Side-chain changes in a nanobody against a carboxymuconolactone decarboxylase family protein

The target was a carboxymuconolactone decarboxylase family protein from Actinomycetes.

Target sequence: MSDERRKRGMETMGRVYAWGTVPDLPGDYFDITASHLFGDIWNREGLSVRDRRLLLFGAIAALGEASVLPVQIDAALANDELSADQLREIAIFLTHYIGWPRGAAFNNLVEARISSHKGSGTQQEFPGPKS

Starting nanobody, numbered sequentially along the chain: QVQLQESGGGLVQAGGSLRLSCAASGRTDILGTMGWFRQAPGKEREFVTAINLIFGYTNYADSVKGRFTISRDNAKNTAYLQMNSLKPEDTAVYYCAGRDSFSVDPNEEFLYWGQGTQVTVSS

Structure prediction before any mutation:
Amino acid sequence: MSDERRKRGMETMGRVYAWGTVPDLPGDYFDITASHLFGDIWNREGLSVRDRRLLLFGAIAALGEASVLPVQIDAALANDELSADQLREIAIFLTHYIGWPRGAAFNNLVEARISSHKGSGTQQEFPGPKS
Amino acid sequence: QVQLQESGGGLVQAGGSLRLSCAASGRTDILGTMGWFRQAPGKEREFVTAINLIFGYTNYADSVKGRFTISRDNAKNTAYLQMNSLKPEDTAVYYCAGRDSFSVDPNEEFLYWGQGTQVTVSS
Repeated sequence: MSDERRKRGMETMGRVYAWGTVPDLPGDYFDITASHLFGDIWNREGLSVRDRRLLLFGAIAALGEASVLPVQIDAALANDELSADQLREIAIFLTHYIGWPRGAAFNNLVEARISSHKGSGTQQEFPGPKS
Repeated sequence: QVQLQESGGGLVQAGGSLRLSCAASGRTDILGTMGWFRQAPGKEREFVTAINLIFGYTNYADSVKGRFTISRDNAKNTAYLQMNSLKPEDTAVYYCAGRDSFSVDPNEEFLYWGQGTQVTVSS
């Protein structure tokens, strides 16, 4: 795969996840992930990043793999794609198509990430000598 | 509130190995990233490494790449730092750190801190 596709994929991954530092891992799995999934598929015209993220919420929550979705929820909030209220609407809506156990699991993750985004985690002081 | 507790520090000869552990407790449901910082006497705190707790993506300071490996065991809410090929320059107090976001960017603020464990590498 070309270095250009890989570089584009790394930049796209940073946008999609709202990360300043994107991992650059060895091996074919990561190379295909960066070059093809992010370099090509996420960059196809016709759907926005937001549209694709909404599809992922539905697909992954329906598979019962919602535990990977907190990264996507954080990115949606950080990139101003979706408000906290809209994320709650998504959880309500999806529950009625994927069932309450998987819907509740998704809803719990949504509320945890909204809570974290509002800064409910308390900053602790670094215990060492002042730097 | 997330509480972090390190263990595994000690004295080791240059070229040796040591494994640090950091156990997280409390609100671990919101914890997204764990990592390690170190501080040698008279020096500023230095980023060592971090790991994303969902995907296992890592970031390493250049000074430790190839020698140190961070890993995690999510079932135990524990991160590990395997330190190989230790040098006297690695002597420091090592602090476990955590934050809610999943980024491994060392420039993003860490929220939670352990109390530190001493690592001393003798020549």

Nothing here was measured: every structure and outcome came from a computational prediction.

When round 1 introduced I30F in CDR1, what we saw was far looser predicted binding. Ile30 had rested against target Ala112, with a backbone hydrogen bond to target Arg113. The variant could not be placed reliably, leaving the cause unclear, and the starting design remained the baseline.

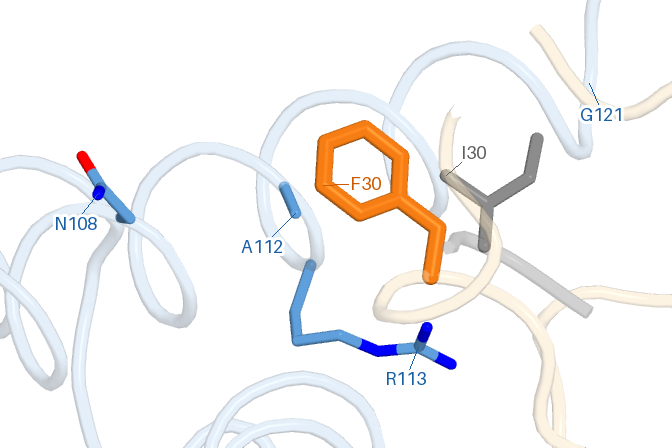
I30F near target Ala112 and Arg113, with the old side chain gray, the new one orange and target residues blue. Dashes in these pictures mark polar contacts in a single prediction; the text follows the consensus of the predictions, so the two can differ.

In a word, the prediction for round 2, S103N in CDR3, was neutral. Serine and asparagine, both small and polar, each lay against target Trp19. The substitution was not kept.

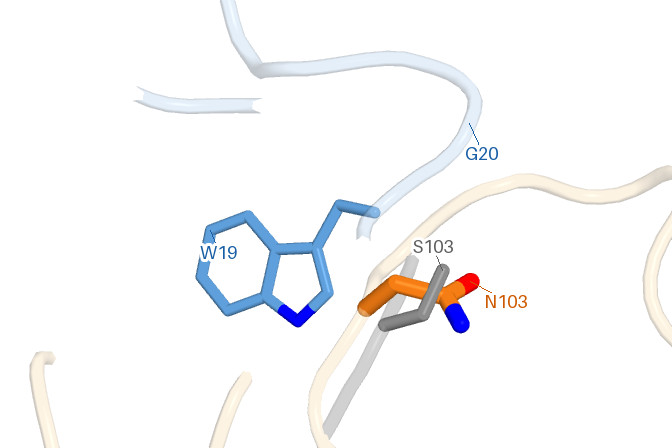
S103N beside target Trp19 and Gly20.

The predicted affinity conferred by D100F/S103L/L111F in round 3 trailed the baseline's. All three CDR3 positions kept their neighbors, but phenylalanine could not reproduce Asp100's hydrogen bond to target Ser116. Binder Asp105 also let go of target Thr21, and binder Ile54 of target Pro70. The lost polar contacts may have outweighed any hydrophobic gain.

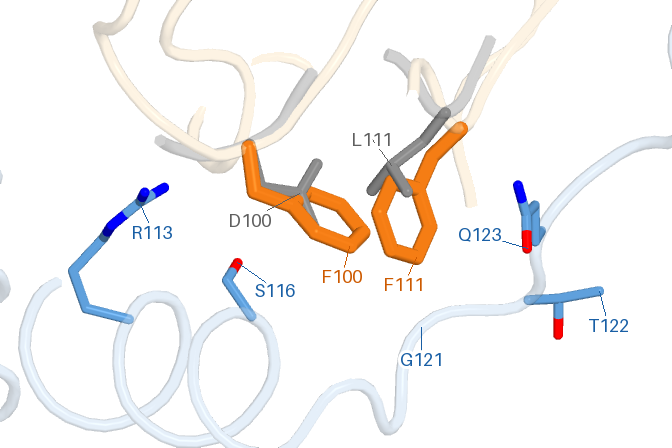
D100F/L111F with target Arg113, Ser116 and Gln123.

With Y112E in round 4, affinity was expected to decrease sharply. Tyr112, at the end of CDR3, had leaned on target Gln124, and the variant had no dependable binding pose. A charged carboxylate was plausibly a poor stand-in for the broad ring.

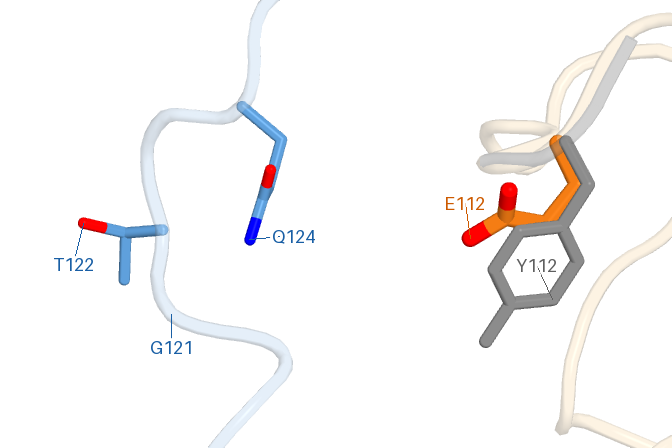
Y112E near target Thr122 and Gln124.

Introducing F102P/P106R/Y112L into CDR3 in round 5 gave much looser modelled binding. Phe102 had nestled among target Trp19, Pro70, Val71, Asp74 and Arg113, while Pro106 grazed target Thr21 and Tyr112 met target Gln124. Removing the rings was a likely cost, but the pose was uncertain and no single substitution could be blamed.

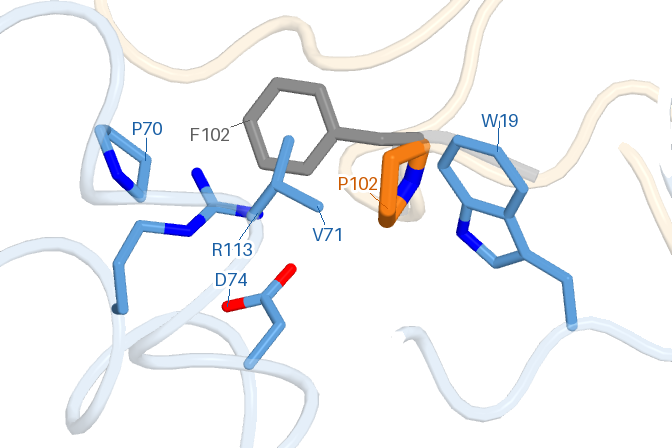
F102P, overlaid on the earlier pose, among target Trp19, Pro70, Val71, Asp74 and Arg113.

The short verdict on round 6, D105N/F110L in CDR3, was a far worse prediction. Asp105 had hydrogen-bonded to target Thr21, and the Phe110 backbone to target Gln123. Neutral asparagine may have been a weaker partner for the threonine, though no trustworthy complex emerged to show it.

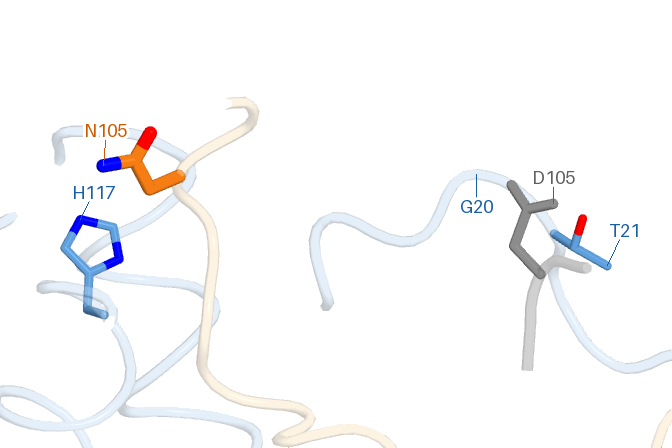
D105N, overlaid on the earlier pose, near target Gly20 and Thr21.

In round 7, the computed affinity of Y57W/S101E/F102W fell short of the baseline's. In CDR2, Trp57 kept the tyrosine's contacts with target Trp19, Pro23 and Leu25. Glu101 lost the serine's faint touch on target Asp74 and Arg113, while Trp102 gained a hydrogen bond to that aspartate but left the arginine. Elsewhere, binder Gln39 reached target Phe126 and bonded to Pro129, while binder Ile54 lost target Pro70. Extra hydrogen bonds did not ensure a better design.

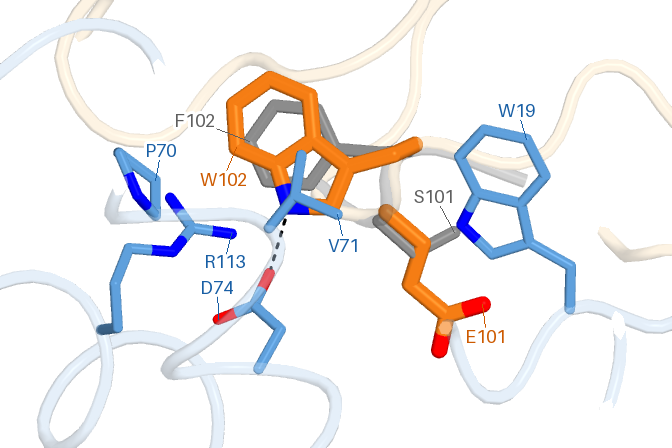
S101E/F102W with target Trp19, Asp74 and Arg113.

Given F55N/D105N in round 8, affinity was predicted to drop steeply. Phe55 in CDR2 had covered target Val71, a hydrophobic contact ill suited to asparagine. The variant's placement was unreliable, and since D105N also appeared in round 6, disturbing the bond to target Thr21 was another candidate cause.

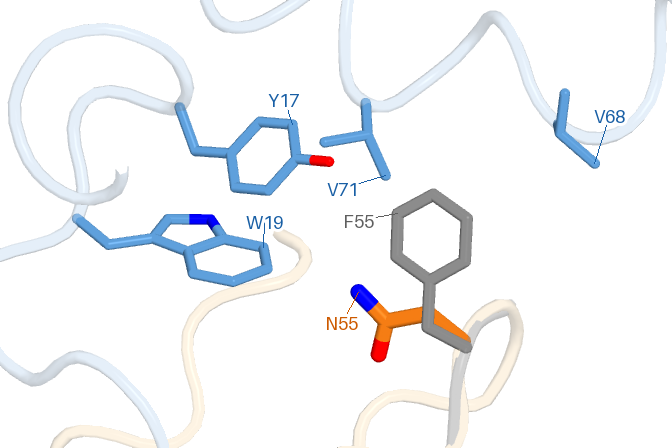
F55N, overlaid on the earlier pose, near target Trp19, Val68 and Val71.

When round 9 brought in I30F/Y57F/D100N, we saw tighter predicted binding, and this became the baseline. Phe30 lay against target Ser115 and Ser116 instead of Ala112, and Asn100 hydrogen-bonded to the backbone of that same Ser116, where an amide can act as a donor and aspartate cannot. Both kept their backbone bonds to target Arg113, and binder Asp29 added its own. Phe57 retained target Trp19 and Leu25 but not Pro23.

Further off, binder Gln39 bonded to target Pro129 and binder Glu44 met target Ser131, while binder Ile54 lost target Pro70. Because I30F alone had fared so badly, its effect apparently depended on its companions.

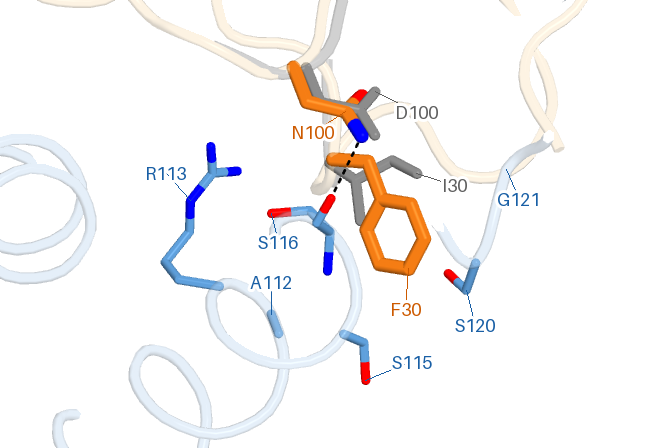
I30F/D100N with target Arg113, Ser115 and Ser116.

Summed up briefly, the prediction for I54R/F57L/S103K in round 10 was far worse. In CDR2, Ile54 had touched target Val68 and Val71, and arginine traded Val68 for contact and a hydrogen bond with target Ser67. Leu57 and Lys103 still met target Trp19, but the recent links to target Pro129 and Ser131 vanished. Positive charge may have suited these largely hydrophobic surfaces poorly.

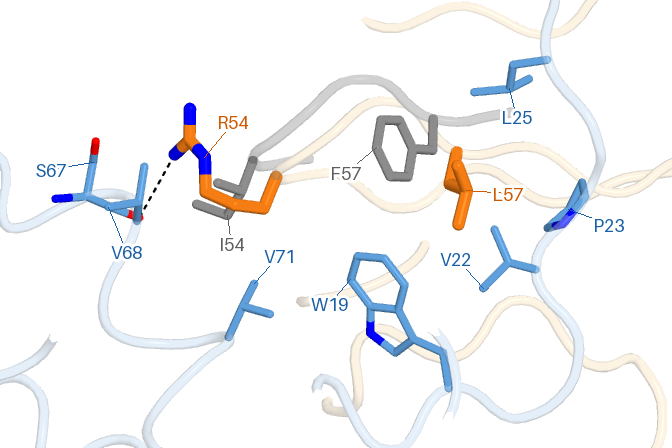
I54R/F57L with target Trp19, Leu25, Ser67, Val68 and Val71.

The modelled affinity conferred by F102V/F110N in round 11 lagged far behind the baseline's. No convincing pose was found. Valine was probably too short to span target Trp19, Val71 and Arg113 as Phe102 had, although F110N could have contributed.

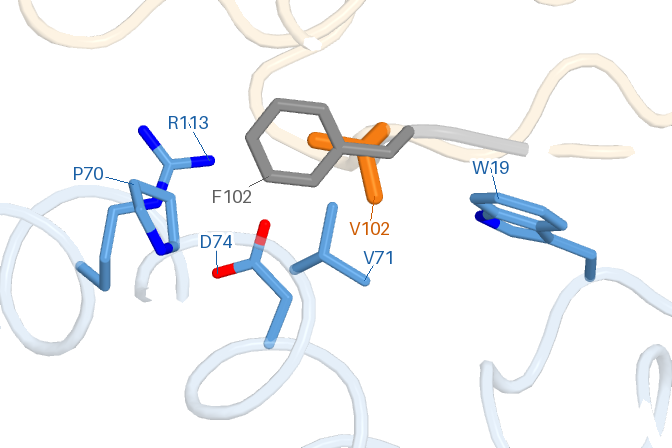
F102V among target Trp19, Pro70, Val71, Asp74 and Arg113.

With F30T in round 12, affinity was expected to decrease. Thr30 kept the backbone bond to target Arg113 and contact with Ser116, but no longer reached target Ser115. Binder Asp29 lost its hydrogen bond, and contacts with target Val68 and Pro129 faded. In this background, the larger ring seemed to help seat CDR1.

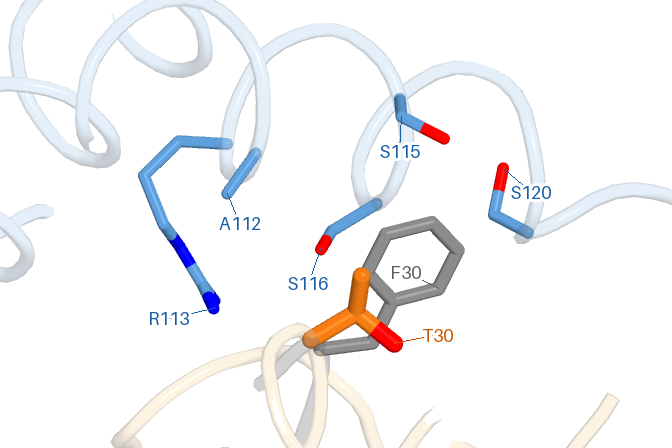
F30T beside target Arg113, Ser115 and Ser116.

Introducing I54L in round 13 left predicted binding about steady. Leu54 held target Val68 but not Val71, while binder Phe55 lost target Trp19 and binder Val104 lost target Pro23. A similarly sized hydrophobic residue appeared tolerable, but the baseline kept isoleucine.

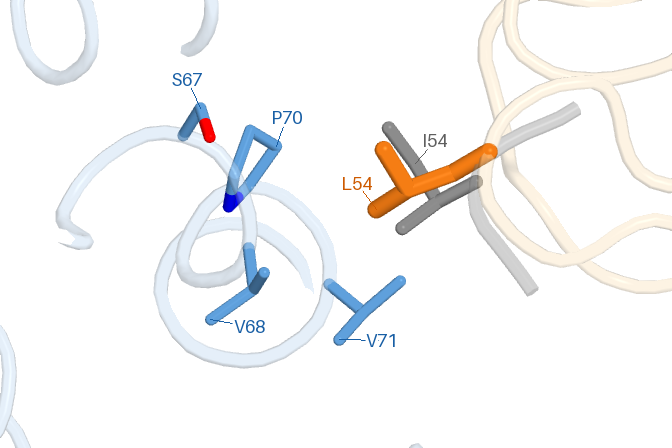
I54L beside target Val68 and Val71.

For D29N/N52K in round 14, the computed verdict was much worse. Asp29 in CDR1 had bonded to target Arg113 through its backbone, and Asn52 in CDR2 had only brushed target Trp19. These modest contacts did not explain so large a loss, and the variant's pose was unresolved.

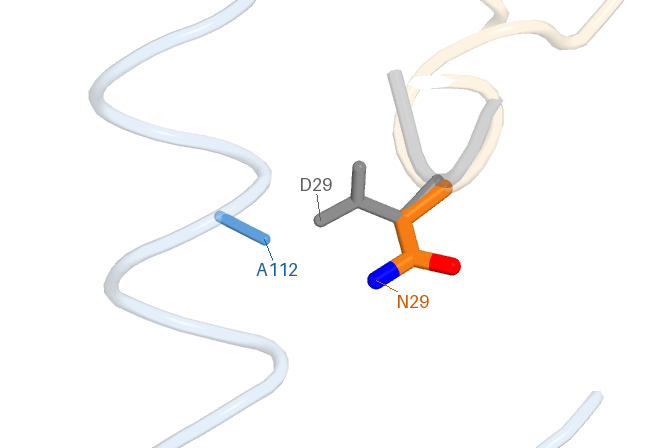
D29N, overlaid on the earlier pose, near target Ala112.

The predicted affinity of D29Y/F102W in round 15 was far below the baseline's. Both original residues had contacted target Arg113, and again no reliable complex formed. Losing a negative charge near that arginine, or enlarging the ring at binder position 102, could have been responsible.

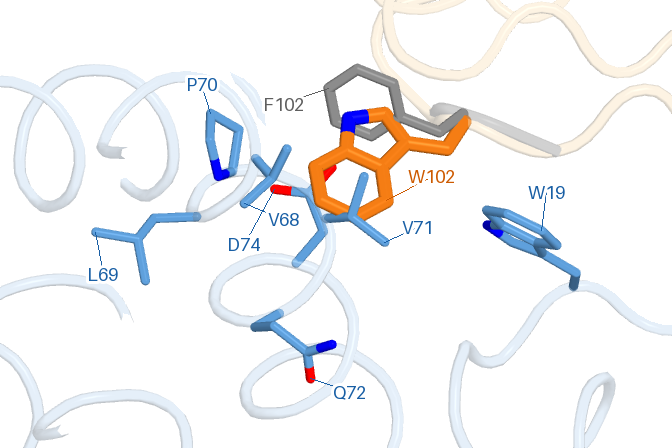
F102W, overlaid on the earlier pose, among target Trp19, Pro70, Val71 and Asp74.

Given S103D/E108K in round 16, affinity was predicted to increase, and both CDR3 substitutions joined the baseline. Asp103 stayed against target Trp19 and added hydrogen bonds to the backbone of target Gly20 and Thr21, a natural role for a carboxylate. Glu108 had lacked a stable partner, whereas Lys108 bonded to the backbone of target Ala18. Binder Val104 shifted from target Pro23 to Thr21, and binder Asp105 gained target Gly20. Either substitution, or both, may have driven the improvement.

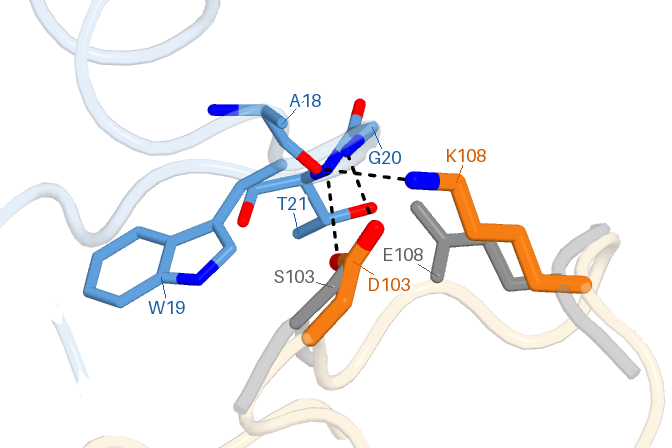
S103D/E108K with target Ala18, Trp19, Gly20 and Thr21.

When round 17 introduced F110V in CDR3, modelled binding tightened, and the change was kept. Phe110 by then only skimmed target Gln123, and Val110 restored the backbone hydrogen bond seen in the starting design. Binder Tyr95 also regained target Gly128. The smaller, branched side chain may have helped indirectly, by positioning the main chain.

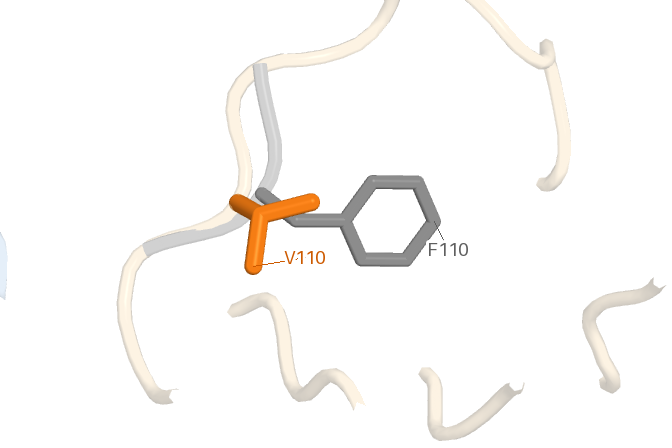
A close-up of F110V.

That design was the best overall, carrying I30F/Y57F/D100N/S103D/E108K/F110V. It was predicted to bind far better than the start, with a confidently modelled interface.

Final sequence: QVQLQESGGGLVQAGGSLRLSCAASGRTDFLGTMGWFRQAPGKEREFVTAINLIFGFTNYADSVKGRFTISRDNAKNTAYLQMNSLKPEDTAVYYCAGRNSFDVDPNKEVLYWGQGTQVTVSS

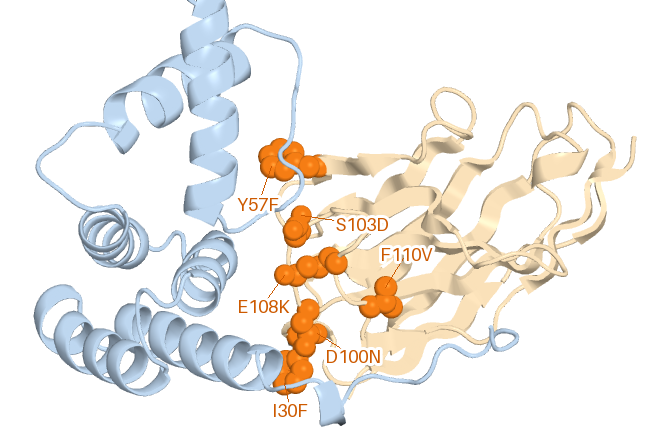
The final complex, with the target pale blue, the binder pale orange and the changed side chains as orange spheres.

Overall, the predictions favored a hydrophobic center against target Trp19, Val68 and Val71, supplied by binder Phe102, Phe55, an aromatic ring at 57 and isoleucine or leucine at 54. Around it they favored polar side chains able to reach the target's backbone: Asp103 with Lys108 at the target's Ala18 to Thr21 loop, alongside the retained Asp105, and Asn100 at target Ser116. Binder Phe30 did better than threonine once Phe57 and Asn100 were present, but poorly as a lone change. Along the target's Gln123 to Gly128 stretch, the preferred design used the backbones of Val110 and Leu111 and the rings of Tyr95, Tyr112 and Trp113.

The predictions argued directly against glutamate at binder position 112. Designs that replaced Phe102, Asp29 or Asp105, or put arginine at 54 or asparagine at 55, also fared poorly, though those warnings came only from combined substitutions.